Engineer: One tyrosine on a strand of our target has a cluster of binder side chains gathered around it. The target is dynein light chain from Basidiomycota: MSEKVDTSNETSVATKDGLGSAPKAIIKNVDMSEEMQQESVDIASHALEKFNVEKDIAAQIKKEFDRRHGPTWHVVVGKNFGSYVTHETKHFIYFYVGSLAILIWKS

The starting design is an 89-residue minibinder: QKKPTFAFAPDDASEEDREELEEFFEELAELLENESNREALDEILRELFGEDYLDGLSAGHVPFSVLLKRYKKDKKRYRRILRELRRRQ

A model of the two together, with the target as the first chain:
């Protein structure tokens, strides 16, 4: 088993204050302002509190990003997937919350 | 102003297979920045992502195990194509 230790590729972001009741977010790849990175994590965490189905979580995140920043945002939520996307510069984030992968981009 | 990128969710694949696929797609993304390479690389993406590949959005999404299986089926040809395109740059 090989273990990769590369702090430049992973950034842990707190999603909720205090007692650590929410899963931690780990940013795997990003081309996005730090402010919007935190916003992405916060929106995703709130969606996870409201919905259990991956498709519903993705739809909620997309709805909020389209509302806040204008269309058109795309969101994939899941496990065991591979994705290829072409995104607008500075409008892409890929992160985990727990074992769930969340991909958000604008195109 | 647009950038290709890849995202692979956690899966049961070996670290070797995952790392090889990630390196392949990183090189593919770099080559896609050159417009003259787009047609050849879009053909590879269409083969790997199948019916889920959307030419207009240049986006694809499939189960990782499916992607890995398709890649392994034809990886020597894909890697040869990428080497040829790299050589021309």
């Amino acid at each position: 088993m090989s273990e990769k230790v590369d702090t430049s590729n992973e950034t842990s972001v707190a999603t909720k204050d205090g007692l650590g009741s929410a899963p931690k977010a780990i940013i795997k790849n990003v081309d996005m302002s730090e402010e919007m990175q935190q916003e992405s994590v916060d929106i995703a965490s709130h969606a996870l509190e409201k919905f259990n189905v991956e498709k519903d979580i993705a739809a909620q995140i997309k709805k909020e990003f389209d509302r806040r920043h204008g269309p058109t945002w795309h969101v994939v939520v899941g496990k065991n997937f591979g994705s290829y996307v072409t995104h607008e510069t500075k409008h892409f984030i890929y992160f985990y919350v727990g074992s769930l992968a969340i991909l958000i981009w604008k195109s | 102003q647009k950038k290709p990128t890849f995202a692979f969710a956690p899966d049961d694949a070996s670290e070797e297979d995952r790392e090889e696929l990630e390196e392949f797609f990183e090189e593919l993304a770099e080559l896609l920045e050159n417009e003259s390479n787009r047609e050849a690389l879009d053909e590879i993406l269409r083969e790997l992502f199948g019916e889920d590949y959307l030419d207009g959005l240049s986006a694809g999404h499939v189960p990782f195990s499916v992607l890995l299986k398709r890649y392994k089926k034809d990886k020597k040809r894909y890697r040869r194509i990428l080497r040829e395109l790299r050589r021309r740059q």

How do they meet?

Analyst: That tyrosine is Tyr84. Both binder strands make backbone hydrogen bonds with the target strand carrying it, and the binder's helices add side-chain contacts. Every structure and outcome here is a computed prediction, with no experimental measurement behind it.

Engineer: Mutations are always in the binder, and the starting design is the current lead. What about Leu67→Gln, in the third helix, where the leucine rests against the target's Gly82?

Analyst: It ranks far worse, and the complex has no reliable predicted arrangement. Glycine leaves a bare patch that leucine can cover, and a polar amide probably suits it poorly.

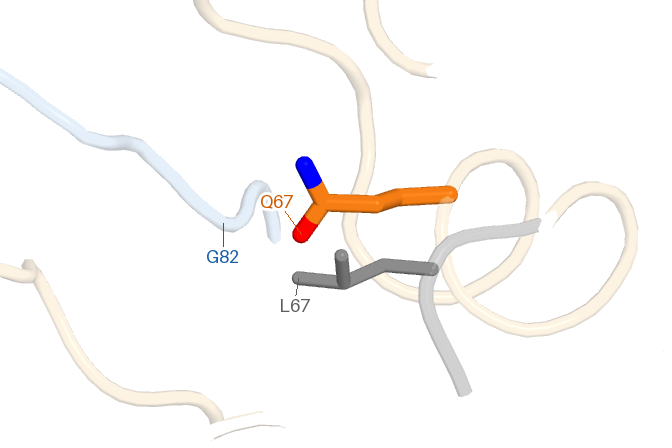
Leu67→Gln near the target's Gly82, with the old side chain gray, the new one orange and target residues blue. Dashes in these pictures mark polar contacts in a single prediction; some don't hold up in repeat predictions, and the text doesn't count them.

Engineer: Leu45→Lys with Phe49→Met? Both second-helix residues touch the target's Tyr84, and Phe49 also meets its Ser83.

Analyst: The pair is computed to be unfavorable, with the binder's placement uncertain. Adding charge and removing a ring may disrupt the hydrophobic cluster around the tyrosine, though neither mutation is isolated.

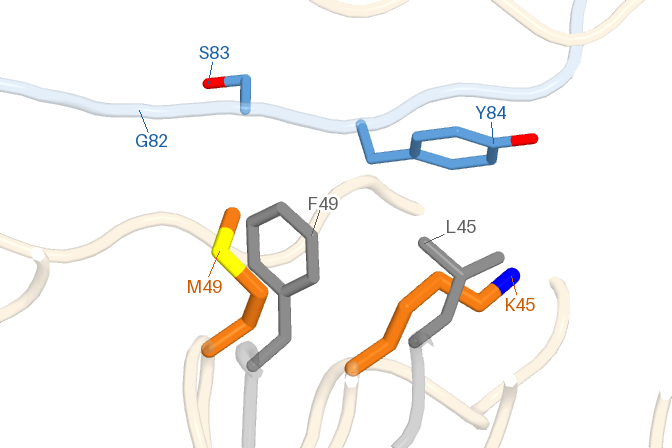
Leu45→Lys and Phe49→Met with the target's Gly82, Ser83 and Tyr84.

Engineer: Phe8→Val, in the first strand? Phe8 contacts the target's Gly82, and its backbone hydrogen-bonds to the target's Tyr94.

Analyst: The ranking hardly moves. The Tyr94 bond survives while the Gly82 contact goes, so the ring seems dispensable. The binder's Thr5 also switches its hydrogen bond from the target's Asn29 to His87.

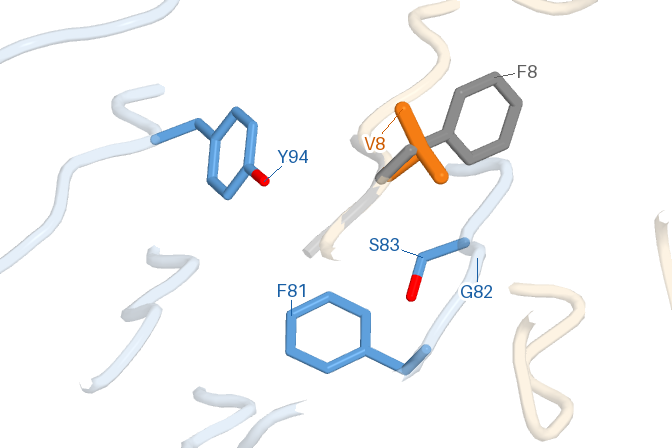
Phe8→Val with the target's Phe81, Gly82, Ser83 and Tyr94.

Engineer: And Phe8→Met, replacing that same ring beside Gly82?

Analyst: Computed to be neutral, with the same contact changes as valine. A backbone bond can be supplied by many residues, which may explain the tolerance.

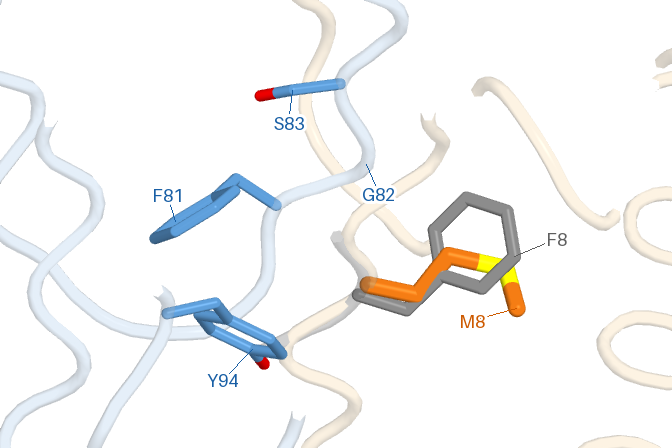
Phe8→Met with the target's Phe81, Gly82, Ser83 and Tyr94.

Engineer: Phe64→His? This third-helix residue lies against the target's Asn80 and Phe81, with a backbone bond to Asn80.

Analyst: That mutant ranks worse. Histidine stays in touch with Asn80 but loses Phe81. Its smaller, more polar ring is probably a poorer partner for that aromatic residue.

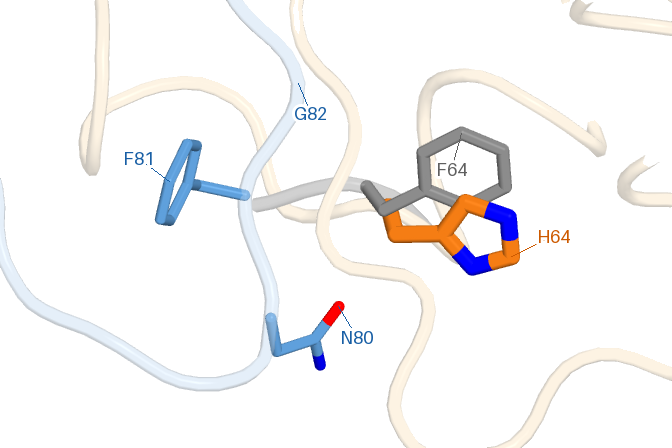
Phe64→His with the target's Asn80, Phe81 and Gly82.

Engineer: Phe8→Tyr plus Phe49→Arg, changing the rings at the target's Gly82 and at its Ser83 and Tyr84?

Analyst: The combination is computed to be strongly unfavorable, and no dependable binding mode emerges. I suspect the charge entering the cluster around Tyr84, but the new hydroxyl could contribute.

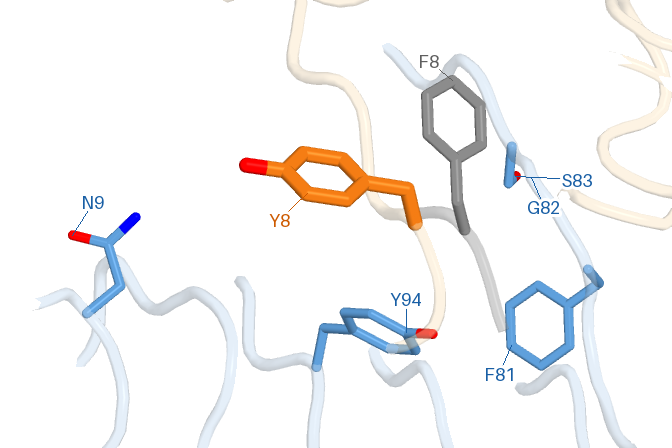
Phe8→Tyr with the target's Asn9, Phe81, Gly82, Ser83 and Tyr94.

Engineer: Pro10→Arg with Phe49→Gln? The loop proline only grazes the target's Asn80 and Tyr96, while Phe49 sits on Ser83 and Tyr84.

Analyst: Far worse in the ranking, again without a trustworthy arrangement. Each mutant lacking Phe49 has suffered, suggesting its ring matters, although each carries another mutation too.

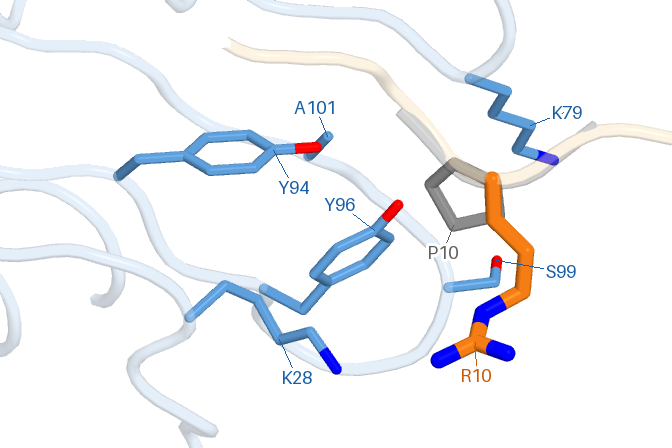
Pro10→Arg with nearby target residues including Lys79, Tyr94 and Tyr96.

Engineer: Phe8→Met, at the Gly82 contact, together with Val62→Leu? Val62, in the second strand, pairs its backbone with that same target glycine.

Analyst: It ranks about level with the current lead. Both positions keep their backbone bonds, and the binder's Phe6 gains contact with the target's Gly82 and Ser83. The strand pairing apparently accommodates a larger side chain at 62.

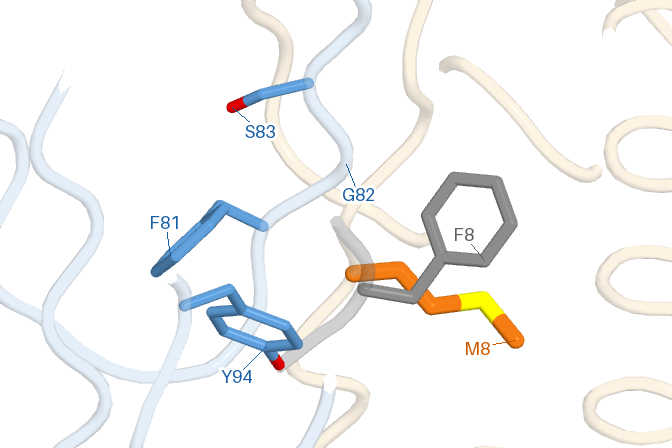
Phe8→Met with the target's Phe81, Gly82, Ser83 and Tyr94.

Engineer: Glu19→Tyr and Gly60→Ala? Glu19, in the first helix, has no consistent target partner, and Gly60 makes a backbone bond with the target's Tyr84.

Analyst: Together they are computed to be neutral. Tyr19 stays off the target and Ala60 keeps the bond. The binder's His61 gains contact with the target's Trp105 while its Leu32 leaves Tyr84, so small gains and losses may cancel.

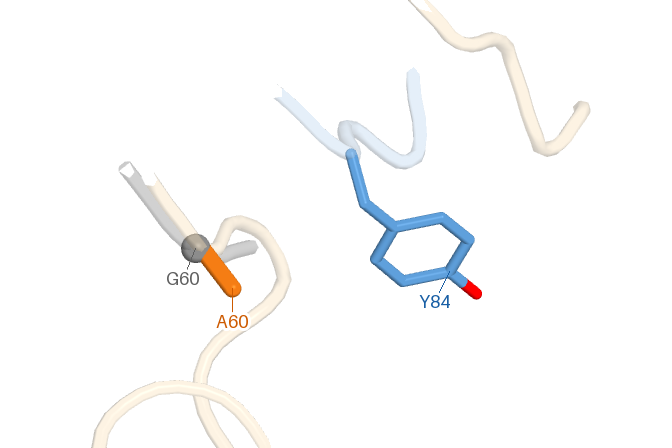
Gly60→Ala beside the target's Tyr84.

Engineer: Phe8→Leu, at the position touching the target's Gly82 and bonding to its Tyr94?

Analyst: This ranks better and becomes the current lead. Leucine keeps the Tyr94 bond and gives up Gly82, just as valine and methionine do, so those contacts don't explain its advantage. Its shape may simply fit the surroundings better.

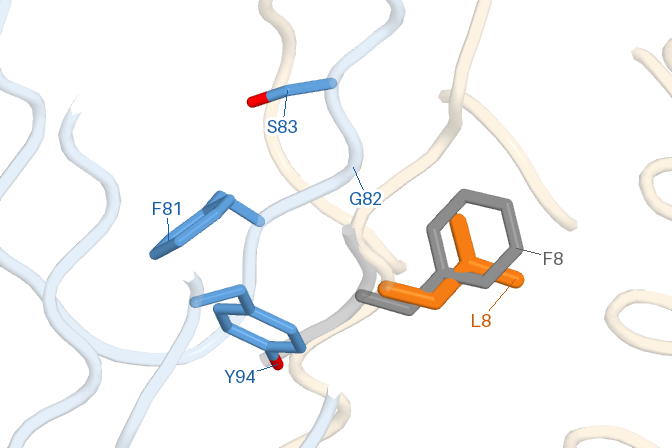
Phe8→Leu with the target's Phe81, Gly82, Ser83 and Tyr94.

Engineer: On that Leu8 design, Lys3→Ala with Leu67→Met? Lys3, in the first strand, meets the target's His87 through backbone and side chain, and Leu67 covers Gly82.

Analyst: The result is computed to be unfavorable. Ala3 retains only the backbone bond, Met67 scarcely reaches Gly82, and the binder's Ser58 loses a backbone bond with the target's Thr86. Thinner packing at either mutated site could be responsible.

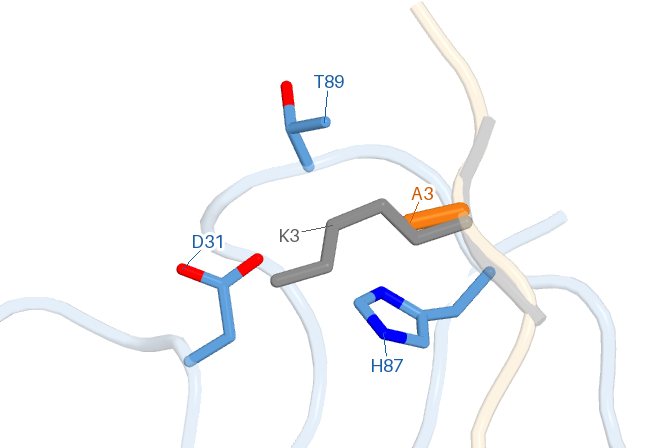
Lys3→Ala with the target's Asp31, His87 and Thr89.

Engineer: Lys3→Phe, at that His87 contact, with Leu8→Met, at the backbone bond to Tyr94?

Analyst: It ranks worse, although Phe3 keeps His87 and adds the target's Thr89. Methionine at 8 only matched phenylalanine earlier, so giving up leucine may explain the drop. Losing a positive charge near the target's Asp31 could also matter.

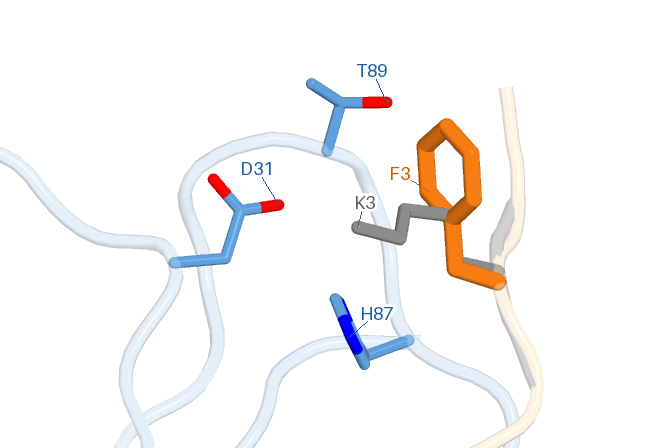
Lys3→Phe with the target's Asp31, His87 and Thr89.

Engineer: Gly60→Phe, where the second strand's backbone pairs with the target's Tyr84?

Analyst: Unfavorable, by the computation. The ring does touch Tyr84 and the pairing holds, but the binder's His61 leaves the target's Phe81, and its Ser58 loses a bond to Thr86. Since alanine was tolerated, the bulk probably displaces neighbors.

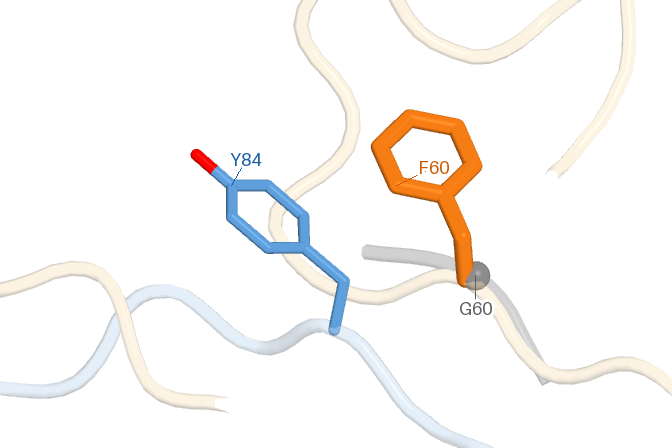
Gly60→Phe beside the target's Tyr84.

Engineer: Pro63→Ser? This loop residue just brushes the target's Asn80, Phe81 and Gly82.

Analyst: The ranking is essentially unchanged. Serine makes the same faint contacts, so the proline ring seems to contribute little.

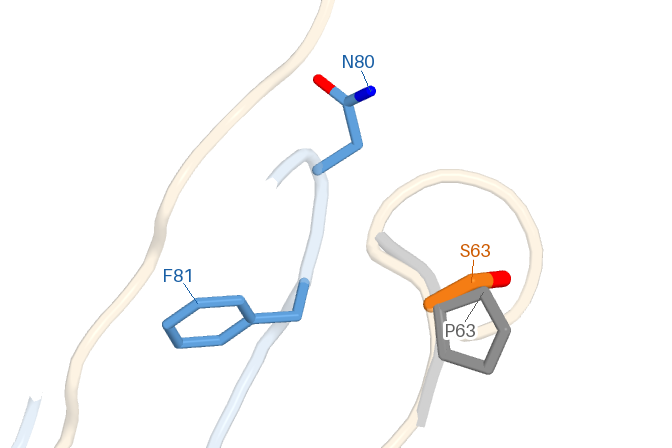
Pro63→Ser with the target's Asn80 and Phe81.

Engineer: Lys3→Pro with Asp11→Glu? Lys3 pairs with the target's His87, and Asp11, in a loop, leans on its Asn80.

Analyst: They are computed to be neutral overall. Proline has no backbone NH to donate, and the binder's first three residues lose their hold on the target's Thr86, His87 and Thr89. Glu11, however, gains packing and a backbone bond with the target's Lys79, which may compensate.

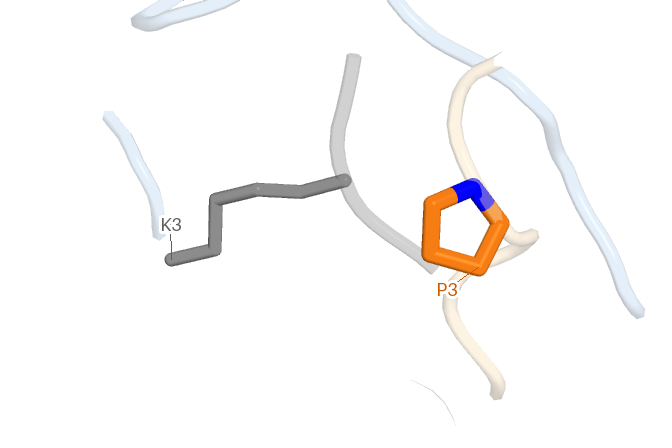
Lys3→Pro, with the old binder laid onto the new pose and no target residue close enough to draw.

Engineer: Ala9→Leu and Asp11→Phe? Ala9, in the first strand, makes backbone bonds with the target's Asn80 and Phe81 and nestles against Phe81, while Asp11 touches Asn80.

Analyst: This mutant ranks far worse. Leu9 spreads onto the target's Lys79, Tyr96 and Ala101 but loses the Asn80 backbone bond, and Phe11 makes only glancing contact. The binder's Leu67 also comes off Gly82. The added bulk probably keeps the binder from seating properly.

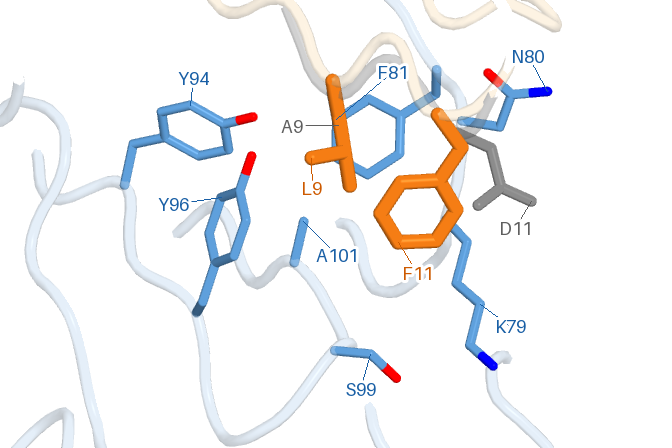
Ala9→Leu and Asp11→Phe with target residues including Lys79, Asn80, Phe81, Tyr96 and Ala101.

Engineer: Lys2→Ala with Ala9→Gln? Lys2 lies along the target's Thr86, His87 and Glu88, and Ala9 pairs with Asn80 and Phe81.

Analyst: It is computed to be unfavorable. Ala2 loses most of that contact. Gln9 hydrogen-bonds to the target's Tyr96 but, like leucine, forfeits the Asn80 backbone bond. Position 9 may need to stay small, though the missing lysine could share the blame.

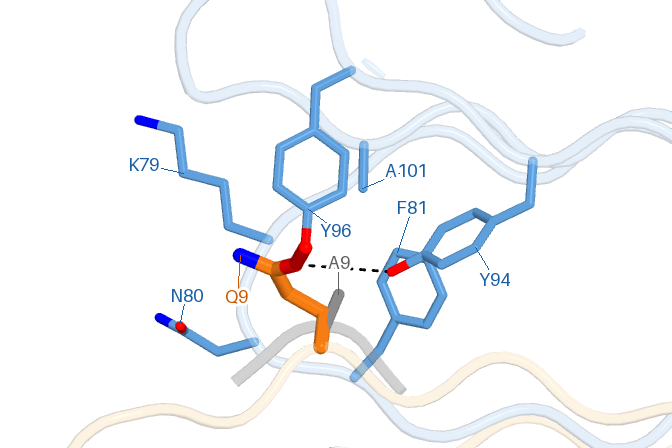
Ala9→Gln with target residues including Lys79, Asn80, Phe81 and Tyr96.

Engineer: Ala29→Leu with Ser58→Glu? The binder's Ala29, in the first helix, has no regular target contact, and Ser58, in a loop, bonds through its backbone to the target's Thr86.

Analyst: The pair ranks better, and both mutations join the current lead. Glu58 keeps the Thr86 bonds, and Leu29 lightly touches the target's Tyr84 as the binder's Phe6 leaves it. Leucine might fill out the hydrophobic cluster, but the contacts give no clear explanation and either mutation could be responsible.

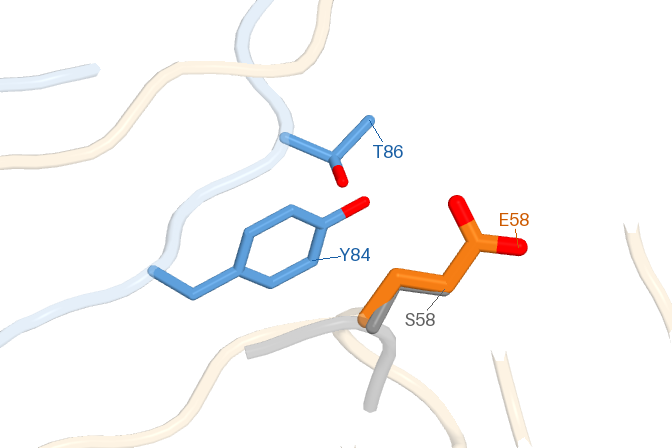
Ser58→Glu with the target's Tyr84 and Thr86.

Engineer: Asp11→Gly with Asp74→Glu? Asp11 rests on the target's Asn80, and Asp74, in the third helix, has no lasting target contact.

Analyst: This is computed to be favorable, and both are carried forward. Gly11 trades the Asn80 contact for a backbone bond with the target's Lys79, as glutamate did, perhaps helped by glycine's flexibility. Glu74 stays off the target but might stabilize its helix, so the credit can't be assigned.

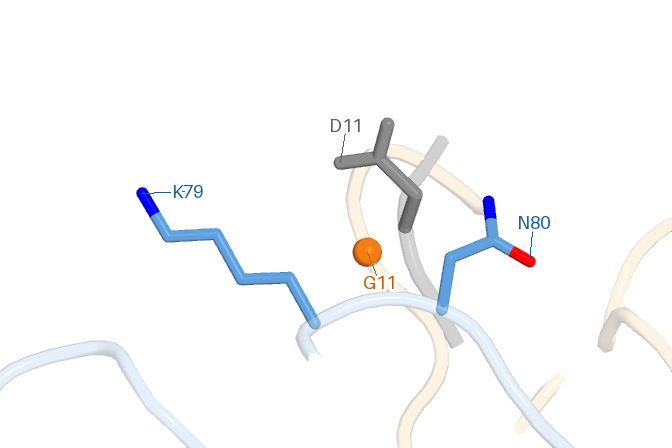
Asp11→Gly with the target's Lys79 and Asn80.

Engineer: Which design comes out best overall?

Analyst: The one carrying Phe8→Leu, Asp11→Gly, Ala29→Leu, Ser58→Glu and Asp74→Glu. It ranks far better than the start, and its interface is predicted with confidence. Its sequence is: QKKPTFALAPGDASEEDREELEEFFEELLELLENESNREALDEILRELFGEDYLDGLEAGHVPFSVLLKRYKKEKKRYRRILRELRRRQ

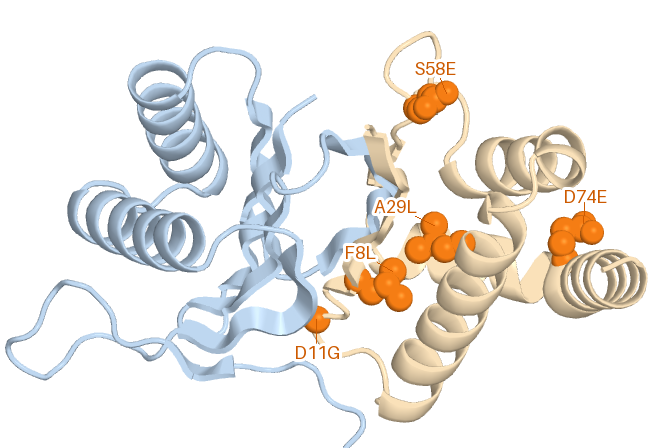
The final complex, with the target pale blue, the binder pale orange and side chains that differ from the start as orange spheres.

Engineer: So what does this target want from a binder?

Analyst: The predictions favor backbone pairing along the target from Lys79 to Thr89, supported by hydrophobic side chains. The binder's Leu32, Leu45, Phe49 and Tyr53 surround the target's Tyr84, its Phe64 meets Phe81, and its Leu67 covers Gly82. They favor leucine at binder position 8, small residues at 9 and 60, and a loop whose residue 11 can bond with Lys79. The binder's Lys2 and Lys3 seem worth keeping, with Lys3 forming a modelled salt bridge to the target's Asp31 in the final design.

They disfavor polar replacements at binder positions 64 and 67 and, less certainly because those mutations came in pairs, at 45 and 49. Bulk at 60, and probably at 9, is also best avoided, since the extra contacts it brings come at the expense of backbone bonds.